Designing a Minibinder for an Actinomycete Thioesterase

The target is a thioesterase from Actinomycetes: MSDLERDLYPHWVSVPTRWSDNDQFGHVNNAVHYSVMDTTINNWLKAHDFDVAQGGDTINLIPETGCRYLAEMSYPDVFEVGLRALSVGRSSVRWECALVRASDGELVALATSAHVFVDAVTRRPSAVPQALRASLEELVTGPIS

The starting design is a 63-residue minibinder: SYKDYLTEEEADIYVEFVKDDGFDSEDEAVDDFTLYLKAGGLYYLSEEKIKEIAKELYEKLQQ

A model of the two together, with the target as the first chain:
């Protein structure tokens, strides 16, 4: 992954693989990529004062996710995970994670998730909290060309 | 018709939110409507049916 491409992701974390992540073919199971992205997004949200487990008036639902697999990943190695927002609407956020193999810097996956913020009771769209919106907008970067 | 699945109040809310967010194309607006429909409970419908409803909401938005 080039330095220019890496600069598109304002937030980076390291997520080590586990022995049990490998399937019978010796590669990380696809469910692991989703778990890595989901944890990265939710840890970021929690660090910015949004945590569904705290039982607020607004929750986020996840109607769509996707993952484009570009190279193999195997234990023992580390995911370097870049996080950005592709778009931030009034009640929606489209996230993207770049999953990079730490051993050689190769991009192994692009994972996406769409979140919709809703009222916890009615499930109608609810605005992203204003303080969270400011932090989300700092994650918005241009497309990879 | 979207009226088989949504109240007018729900449809108006979705239209308001997509309009406020802005969009550059019909496809972009339809994608946003699709997210709201799924989040609002219509995730059990086929992708084809959800897209039909989303296009009807796009037409409503343009009125």
């Amino acid at each position: 992954m080039s330095d220019l491409e890496r600069d598109l992701y304002p937030h980076w974390v390291s997520v080590p693989t586990r022995w049990s992540d490998n399937d019978q073919f010796g590669h990380v199971n696809n469910a692991v990529h989703y778990s890595v992205m989901d944890t990265t997004i939710n840890n970021w949200l929690k660090a910015h004062d949004f945590d569904v487990a705290q039982g607020g008036d607004t929750i986020n639902l996840i109607p769509e996710t996707g993952c484009r697999y570009l190279a193999e990943m195997s234990y023992p190695d580390v995911f370097e995970v870049g996080l950005r927002a592709l778009s931030v609407g009034r009640s929606s956020v489209r996230w993207e994670c770049a999953l990079v193999r730490a051993s050689d810097g190769e991009l192994v996956a692009l994972a996406t998730s769409a979140h919709v913020f809703v009222d916890a009771v009615t499930r109608r769209p609810s605005a992203v909290p204003q303080a969270l919106r400011a932090s989300l907008e700092e994650l918005v970067t241009g497309p990879i060309s | 018709s979207y009226k088989d699945y949504l109240t007018e109040e729900e449809a108006d809310i979705y239209v308001e939110f997509v309009k406020d967010d802005g969009f550059d194309s019909e496809d972009e607006a339809v994608d946003d409507f699709t997210l709201y429909l799924k989040a609002g409970g219509l995730y059990y419908l086929s992708e084809e049916k959800i897209k039909e409803i989303a296009k009807e909401l796009y037409e409503k938005l343009q009125q």

All structures and outcomes here are computed predictions, with no affinity measurements behind them.

Round 1 makes the substitutions I13F and Y36F in the starting binder, and the predicted effect is negative. F13 lies against target R124 and P125, as the isoleucine does. F36 keeps contact with target V116 and reaches P125, but without a hydroxyl it loses the hydrogen bond to target S91. That loss is a plausible cost, though the two changes are not separated. The starting design remains the current lead.

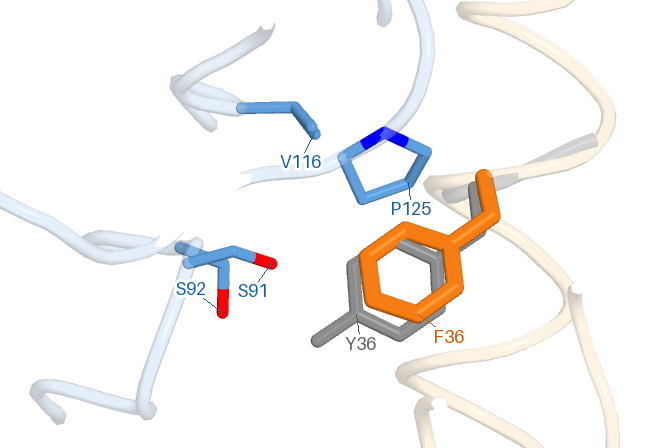
Y36F is shown with target S91, S92, V116 and P125, with the old side chain in gray, the new one in orange and target residues in blue. Throughout, dashed lines are the polar contacts of just the one model drawn; the description keeps to bonds found in a majority of the models.

Round 2 tries E9D and A39M, with a strongly negative predicted effect. In the lead, E9 on the first helix forms a salt bridge with target R124, and A39 on the second rests against target V116. The variant cannot be placed reliably, so its contacts are unknown. Aspartate may be too short for the bridge, or methionine too large for the alanine's space.

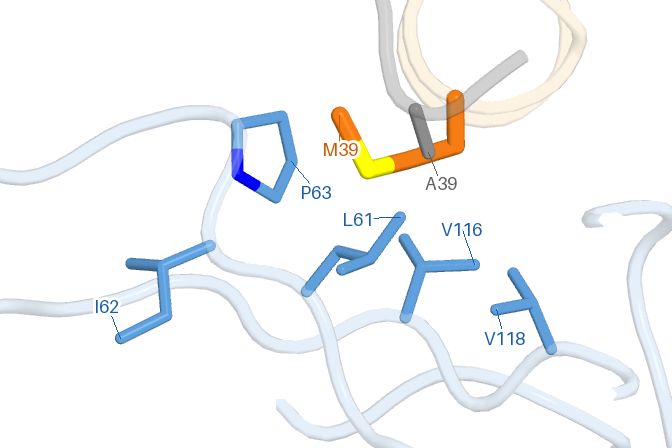
A39M is shown with target L61, I62, P63, V116 and V118.

In round 3, E9Y and D20Q have a negative predicted effect. Both substitutions remove an acid from the first helix, where E9 pairs with target R124 and D20 with target R90. No dependable binding geometry emerges, but neutral side chains cannot form those salt bridges, which may account for the decline.

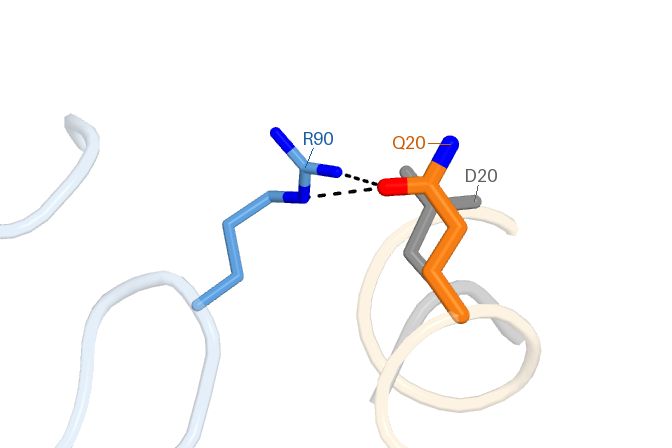
D20Q is shown with target R90.

Round 4 combines F17T and D21Y, and the predicted effect is negative. In the lead, F17 covers target R90, S91 and P125, while D21 touches target G89 and hydrogen-bonds to the backbone of R90. Threonine offers much less surface, and tyrosine is a bulky replacement for a short hydrogen-bond acceptor. Either could disturb the fit on these loops, though the variant's position is uncertain.

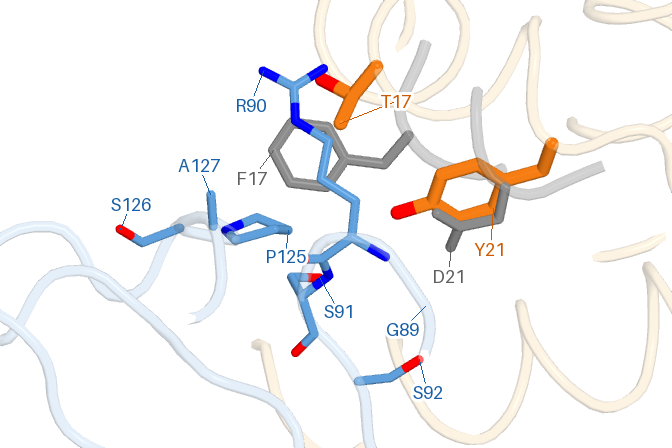
D21Y and F17T, laid onto the earlier design's pose, are shown with target G89, R90, S91, S92 and P125.

For E9Q and L35N in round 5, the predicted effect is negative and large. Glutamine removes the charge that pairs with target R124. L35, on the second helix, sits among target P63, E64, R94 and A114, where a small polar asparagine would probably bury less well. With no trustworthy model of this complex, both explanations remain inferences.

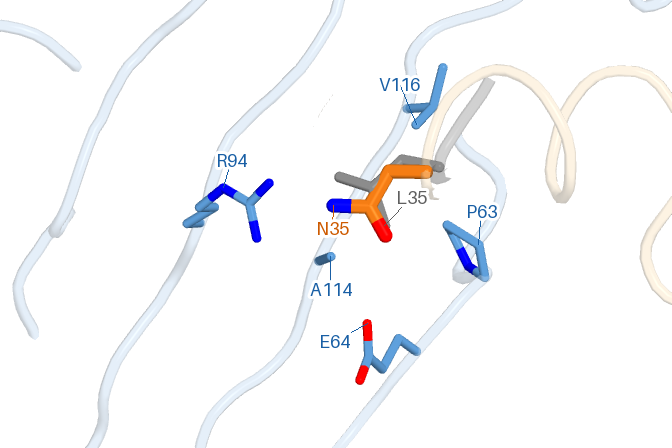
L35N is shown with target P63, E64, R94, A114 and V116.

Round 6 introduces F17M and G40Y, giving a negative predicted effect. Methionine replaces the flat ring against target R90, S91 and P125 with a flexible chain. G40 only grazes target R123, and tyrosine adds considerable bulk there. The prediction settles on no clear arrangement, so the contacts do not tell us which change matters.

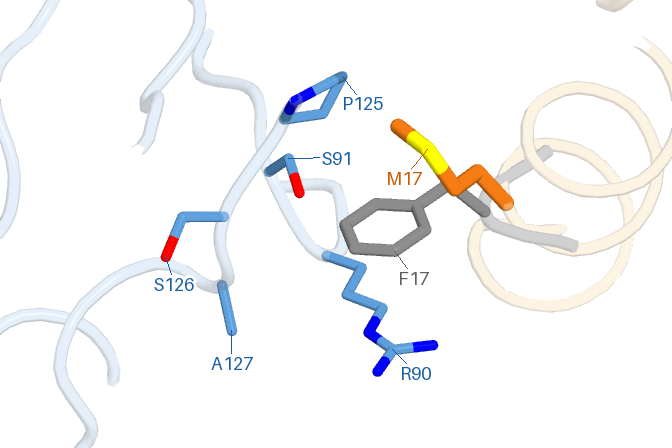
F17M is shown with target R90, S91, P125, S126 and A127.

Round 7 pairs E9Y with D21Y, and the predicted effect is negative. Aromatic rings replace the acids that engage target R124 and the backbone of target R90, and the variant's placement is unresolved. Each substitution has now fared poorly with different partners, although neither has been tested alone. The starting design is still the current lead.

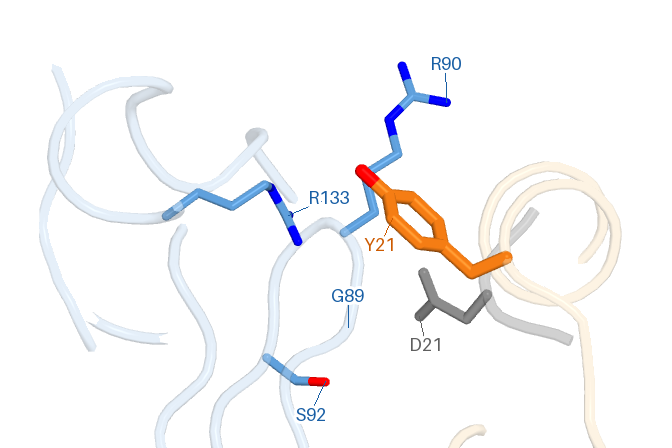
D21Y, laid onto the earlier design's pose, is shown with target G89, R90, S92 and R133.

Round 8 makes E10D and F23Y, and the predicted effect is positive. E10 hardly reaches target R124, whereas D10 forms a salt bridge with it, so the shorter acid apparently presents its charge in a better place. Binder position 23 lies in a loop and has no lasting target contact with either ring. The new bridge is the likelier explanation, but it is not isolated. Both substitutions enter the current lead.

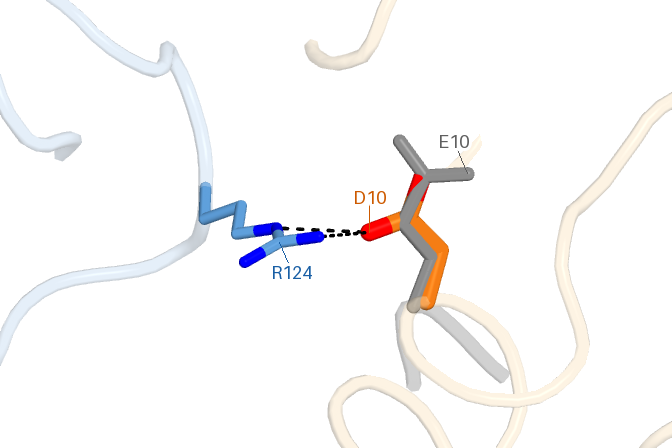
E10D is shown with target R124.

In round 9, the binder substitutions F17H and L61M give a negative predicted effect. H17 stays against target R90 and P125 but gives up the phenylalanine's contacts with S91 and S126, and binder D21 loses its packing against R90. Binder position 61, on the third helix, stays clear of the target with either side chain. Reduced packing may explain the result, although an effect of methionine on the binder's own fold is possible.

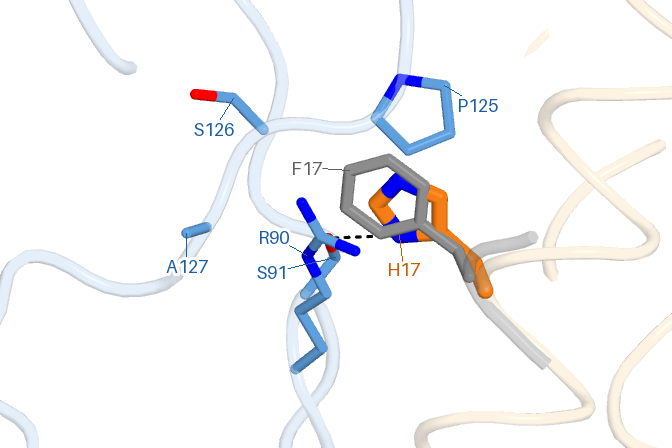
F17H is shown with target R90, S91, P125, S126 and A127.

Round 10 tests K38R and A39F, and the predicted effect is strongly negative. K38 lies against target P63 and forms a salt bridge with target E64, while R38 holds neither contact despite its charge. F39 meets target L61 and P63 in place of V116, and the whole binder shifts. Binder V18, G22 and Y23 gain contacts with target R90, but D10, Y14 and D20 lose interactions with target R124, P125 and R90, respectively. The large ring may be pushing the binder out of position.

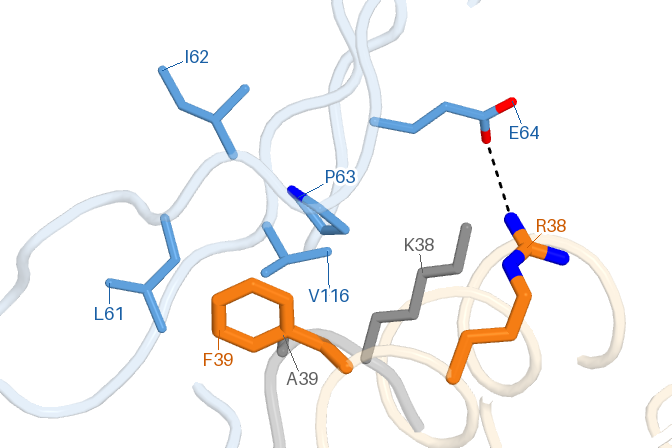
A39F and K38R are shown with target L61, I62, P63, E64 and V116.

Round 11 combines F17H with D32Q, for a positive predicted effect. H17 lies against target R90 and P125 and this time hydrogen-bonds to S91. On the second helix, Q32 trades the aspartate's salt bridge with target R94 for hydrogen bonds to S92 and R94. Binder D21 again loses packing against R90. The contrast with round 9 suggests that the value of histidine depends on its partner substitution, and that these target serines suit polar neighbors. Both changes join the current lead.

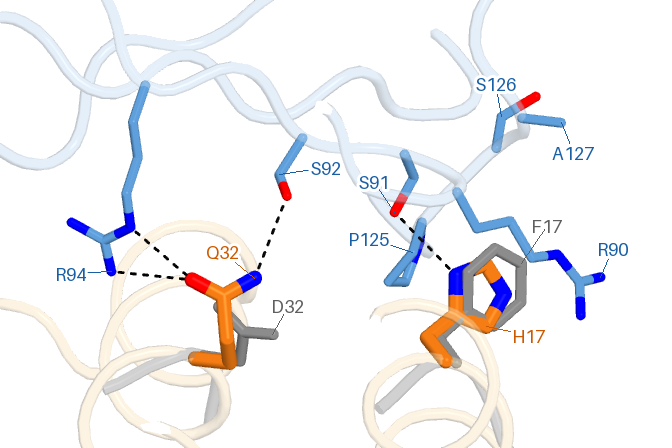
F17H and D32Q are shown with target R90, S91, S92, R94 and P125.

With I13K and L35F in round 12, the predicted effect is sharply negative. Lysine brings a positive charge to a position that touches target R124 and P125, inviting repulsion from the arginine. Phenylalanine may be too broad for the leucine's place against target E64, R94 and A114. The modelled complex is too uncertain to check either idea.

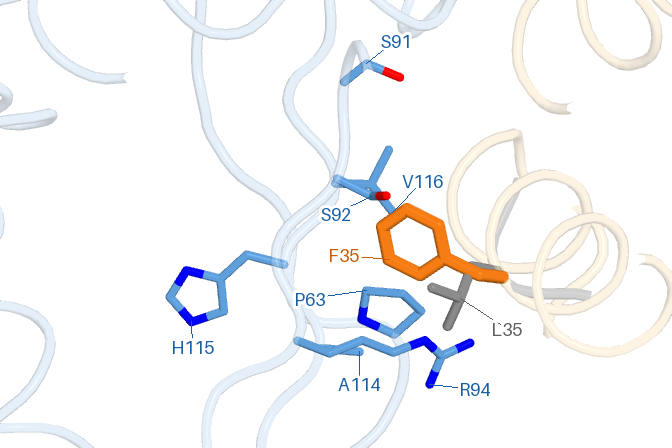
L35F, laid onto the earlier design's pose, is shown with target P63, S92, R94, A114 and V116.

Round 13 makes D10N and E16W, with a large negative predicted effect. N10 keeps only a hydrogen bond to target R124 in place of the salt bridge, and W16 rests against target R90 where E16 forms a salt bridge. Binder K38 gains packing against target E64, while I13 loses target P125. Lost charge at position 10 or added bulk at 16 could each loosen the first helix.

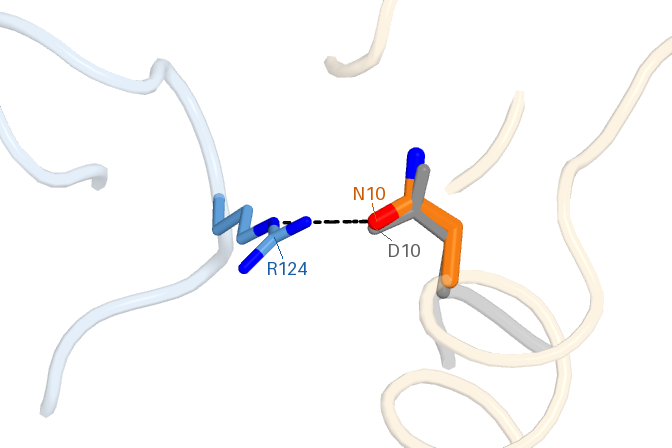
D10N is shown with target R124.

Round 14 brings K38Y and A39Q, and the predicted effect is strongly negative. Tyrosine cannot reproduce the lysine's salt bridge with target E64. In the lead, A39 touches target V116 and its backbone hydrogen-bonds to target R123, a close approach that glutamine could obstruct. The variant has no reliable placement, but its outcome matches the earlier enlargements of A39.

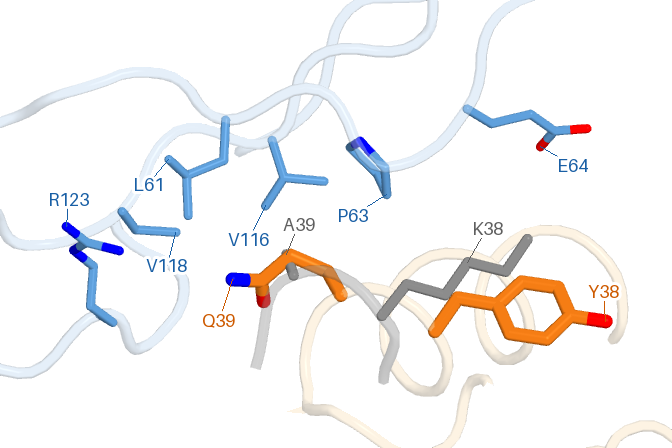
A39Q and K38Y are shown with target L61, P63, E64, V116 and R123.

In round 15, D10G and K38L produce a large negative predicted effect. G10 has no side chain to reach target R124, and glycine also tends to destabilize helices. L38 preserves contact with target P63 but loses the bridge to E64, and binder L35 loses contact with E64 too. Hydrophobic packing seems a poor exchange for these charge pairs.

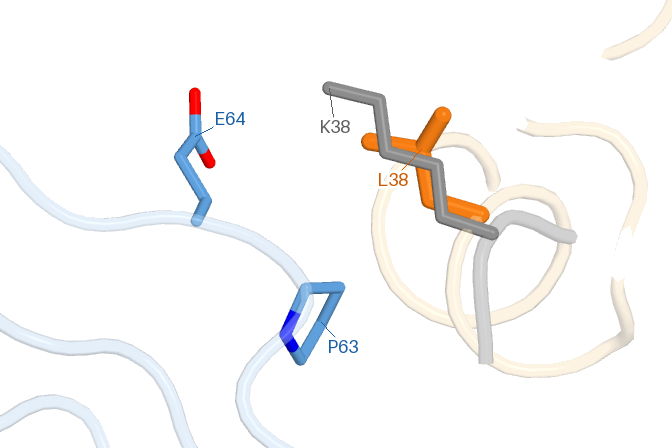
K38L is shown with target P63 and E64.

Round 16 applies H17F and D21S, and the predicted effect is negative by a wide margin. F17 regains its packing against target S91 and S126 but cannot hydrogen-bond to S91. S21 keeps the bond to the backbone of target R90 while losing contact with G89. Elsewhere, binder I13 loses target P125, E16 its bridge to R90, and Q32 its bond to S92. The losses are spread out, so the result cannot be assigned to the restored phenylalanine alone.

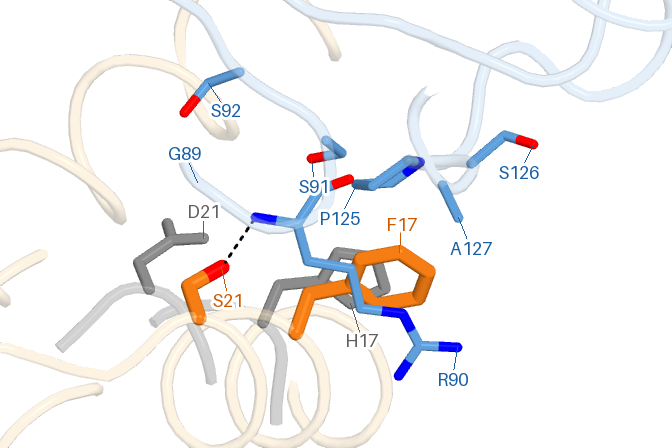
H17F and D21S are shown with target G89, R90, S91, S92 and P125.

Round 17 tries E16S and L35I, and the predicted effect is positive. S16 hydrogen-bonds to target R90 in place of the salt bridge, so a charge here appears dispensable. I35 retains target E64, R94 and A114 and adds P63 and V116, suggesting that its branched shape fits this surface better. Binder Y36 gains a hydrogen bond to target S92, and K38 gains packing against E64, although binder E47 now sits near that like-charged residue. The pair is carried into the current lead.

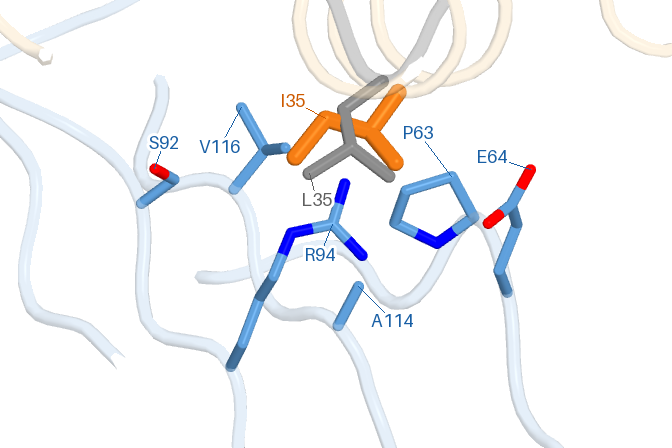
L35I is shown with target P63, E64, S92, R94, A114 and V116.

Round 18 makes I35M and A39V, with a strongly negative predicted effect. M35 keeps target P63, R94 and V116 but loses E64 and A114. V39 adds target P63 and V118 to the alanine's L61 and V116. Binder D31 exchanges a backbone hydrogen bond to target R94 for a salt bridge and comes close to the like charge of E64. Binder Q32 loses its bond to R94, and I13 loses target P125. Even valine may crowd position 39, despite its extra contacts.

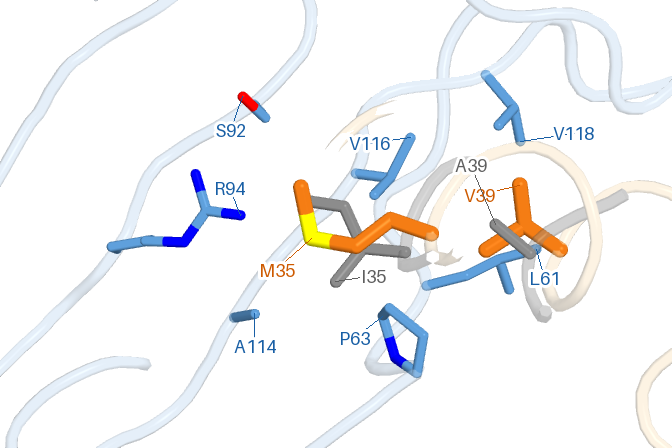
I35M and A39V are shown with target L61, P63, R94, A114, V116 and V118.

The best design is the lead from round 17, carrying E10D, S16 in place of E16, F17H, F23Y, D32Q and L35I. It is predicted to be far better than the start, and its interface is modelled with confidence. Its sequence is: SYKDYLTEEDADIYVSHVKDDGYDSEDEAVDQFTIYLKAGGLYYLSEEKIKEIAKELYEKLQQ

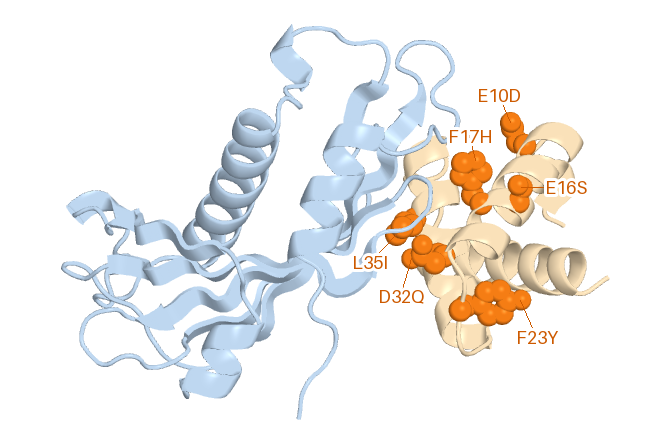
The final complex shows the target in pale blue, the binder in pale orange and the side chains that differ from the start as orange spheres.

Because substitutions came in pairs, preferences at single positions are inferences. On the binder's first helix, the predictions favor acids facing the target's loop arginines: E9 and D10 at R124, D20 at R90, and D21 at the R90 backbone. Binder I13 and Y14 supply hydrophobic cover for target P125. A small polar S16 suits target R90, and H17, when accompanied by Q32, combines ring packing with hydrogen bonds to R90 and S91.

On the second helix, the predictions favor hydrogen-bonding side chains at Q32 and Y36 for target S91, S92 and R94. They favor a compact, branched I35 over target P63, A114 and V116, lysine at 38 for target E64, and a small alanine at 39 against target L61 and V116. They argue against removing the acids at binder positions 9, 10, 20 and 21, placing a positive charge at 13, putting a polar, aromatic or long flexible side chain at 35, replacing K38, or enlarging A39.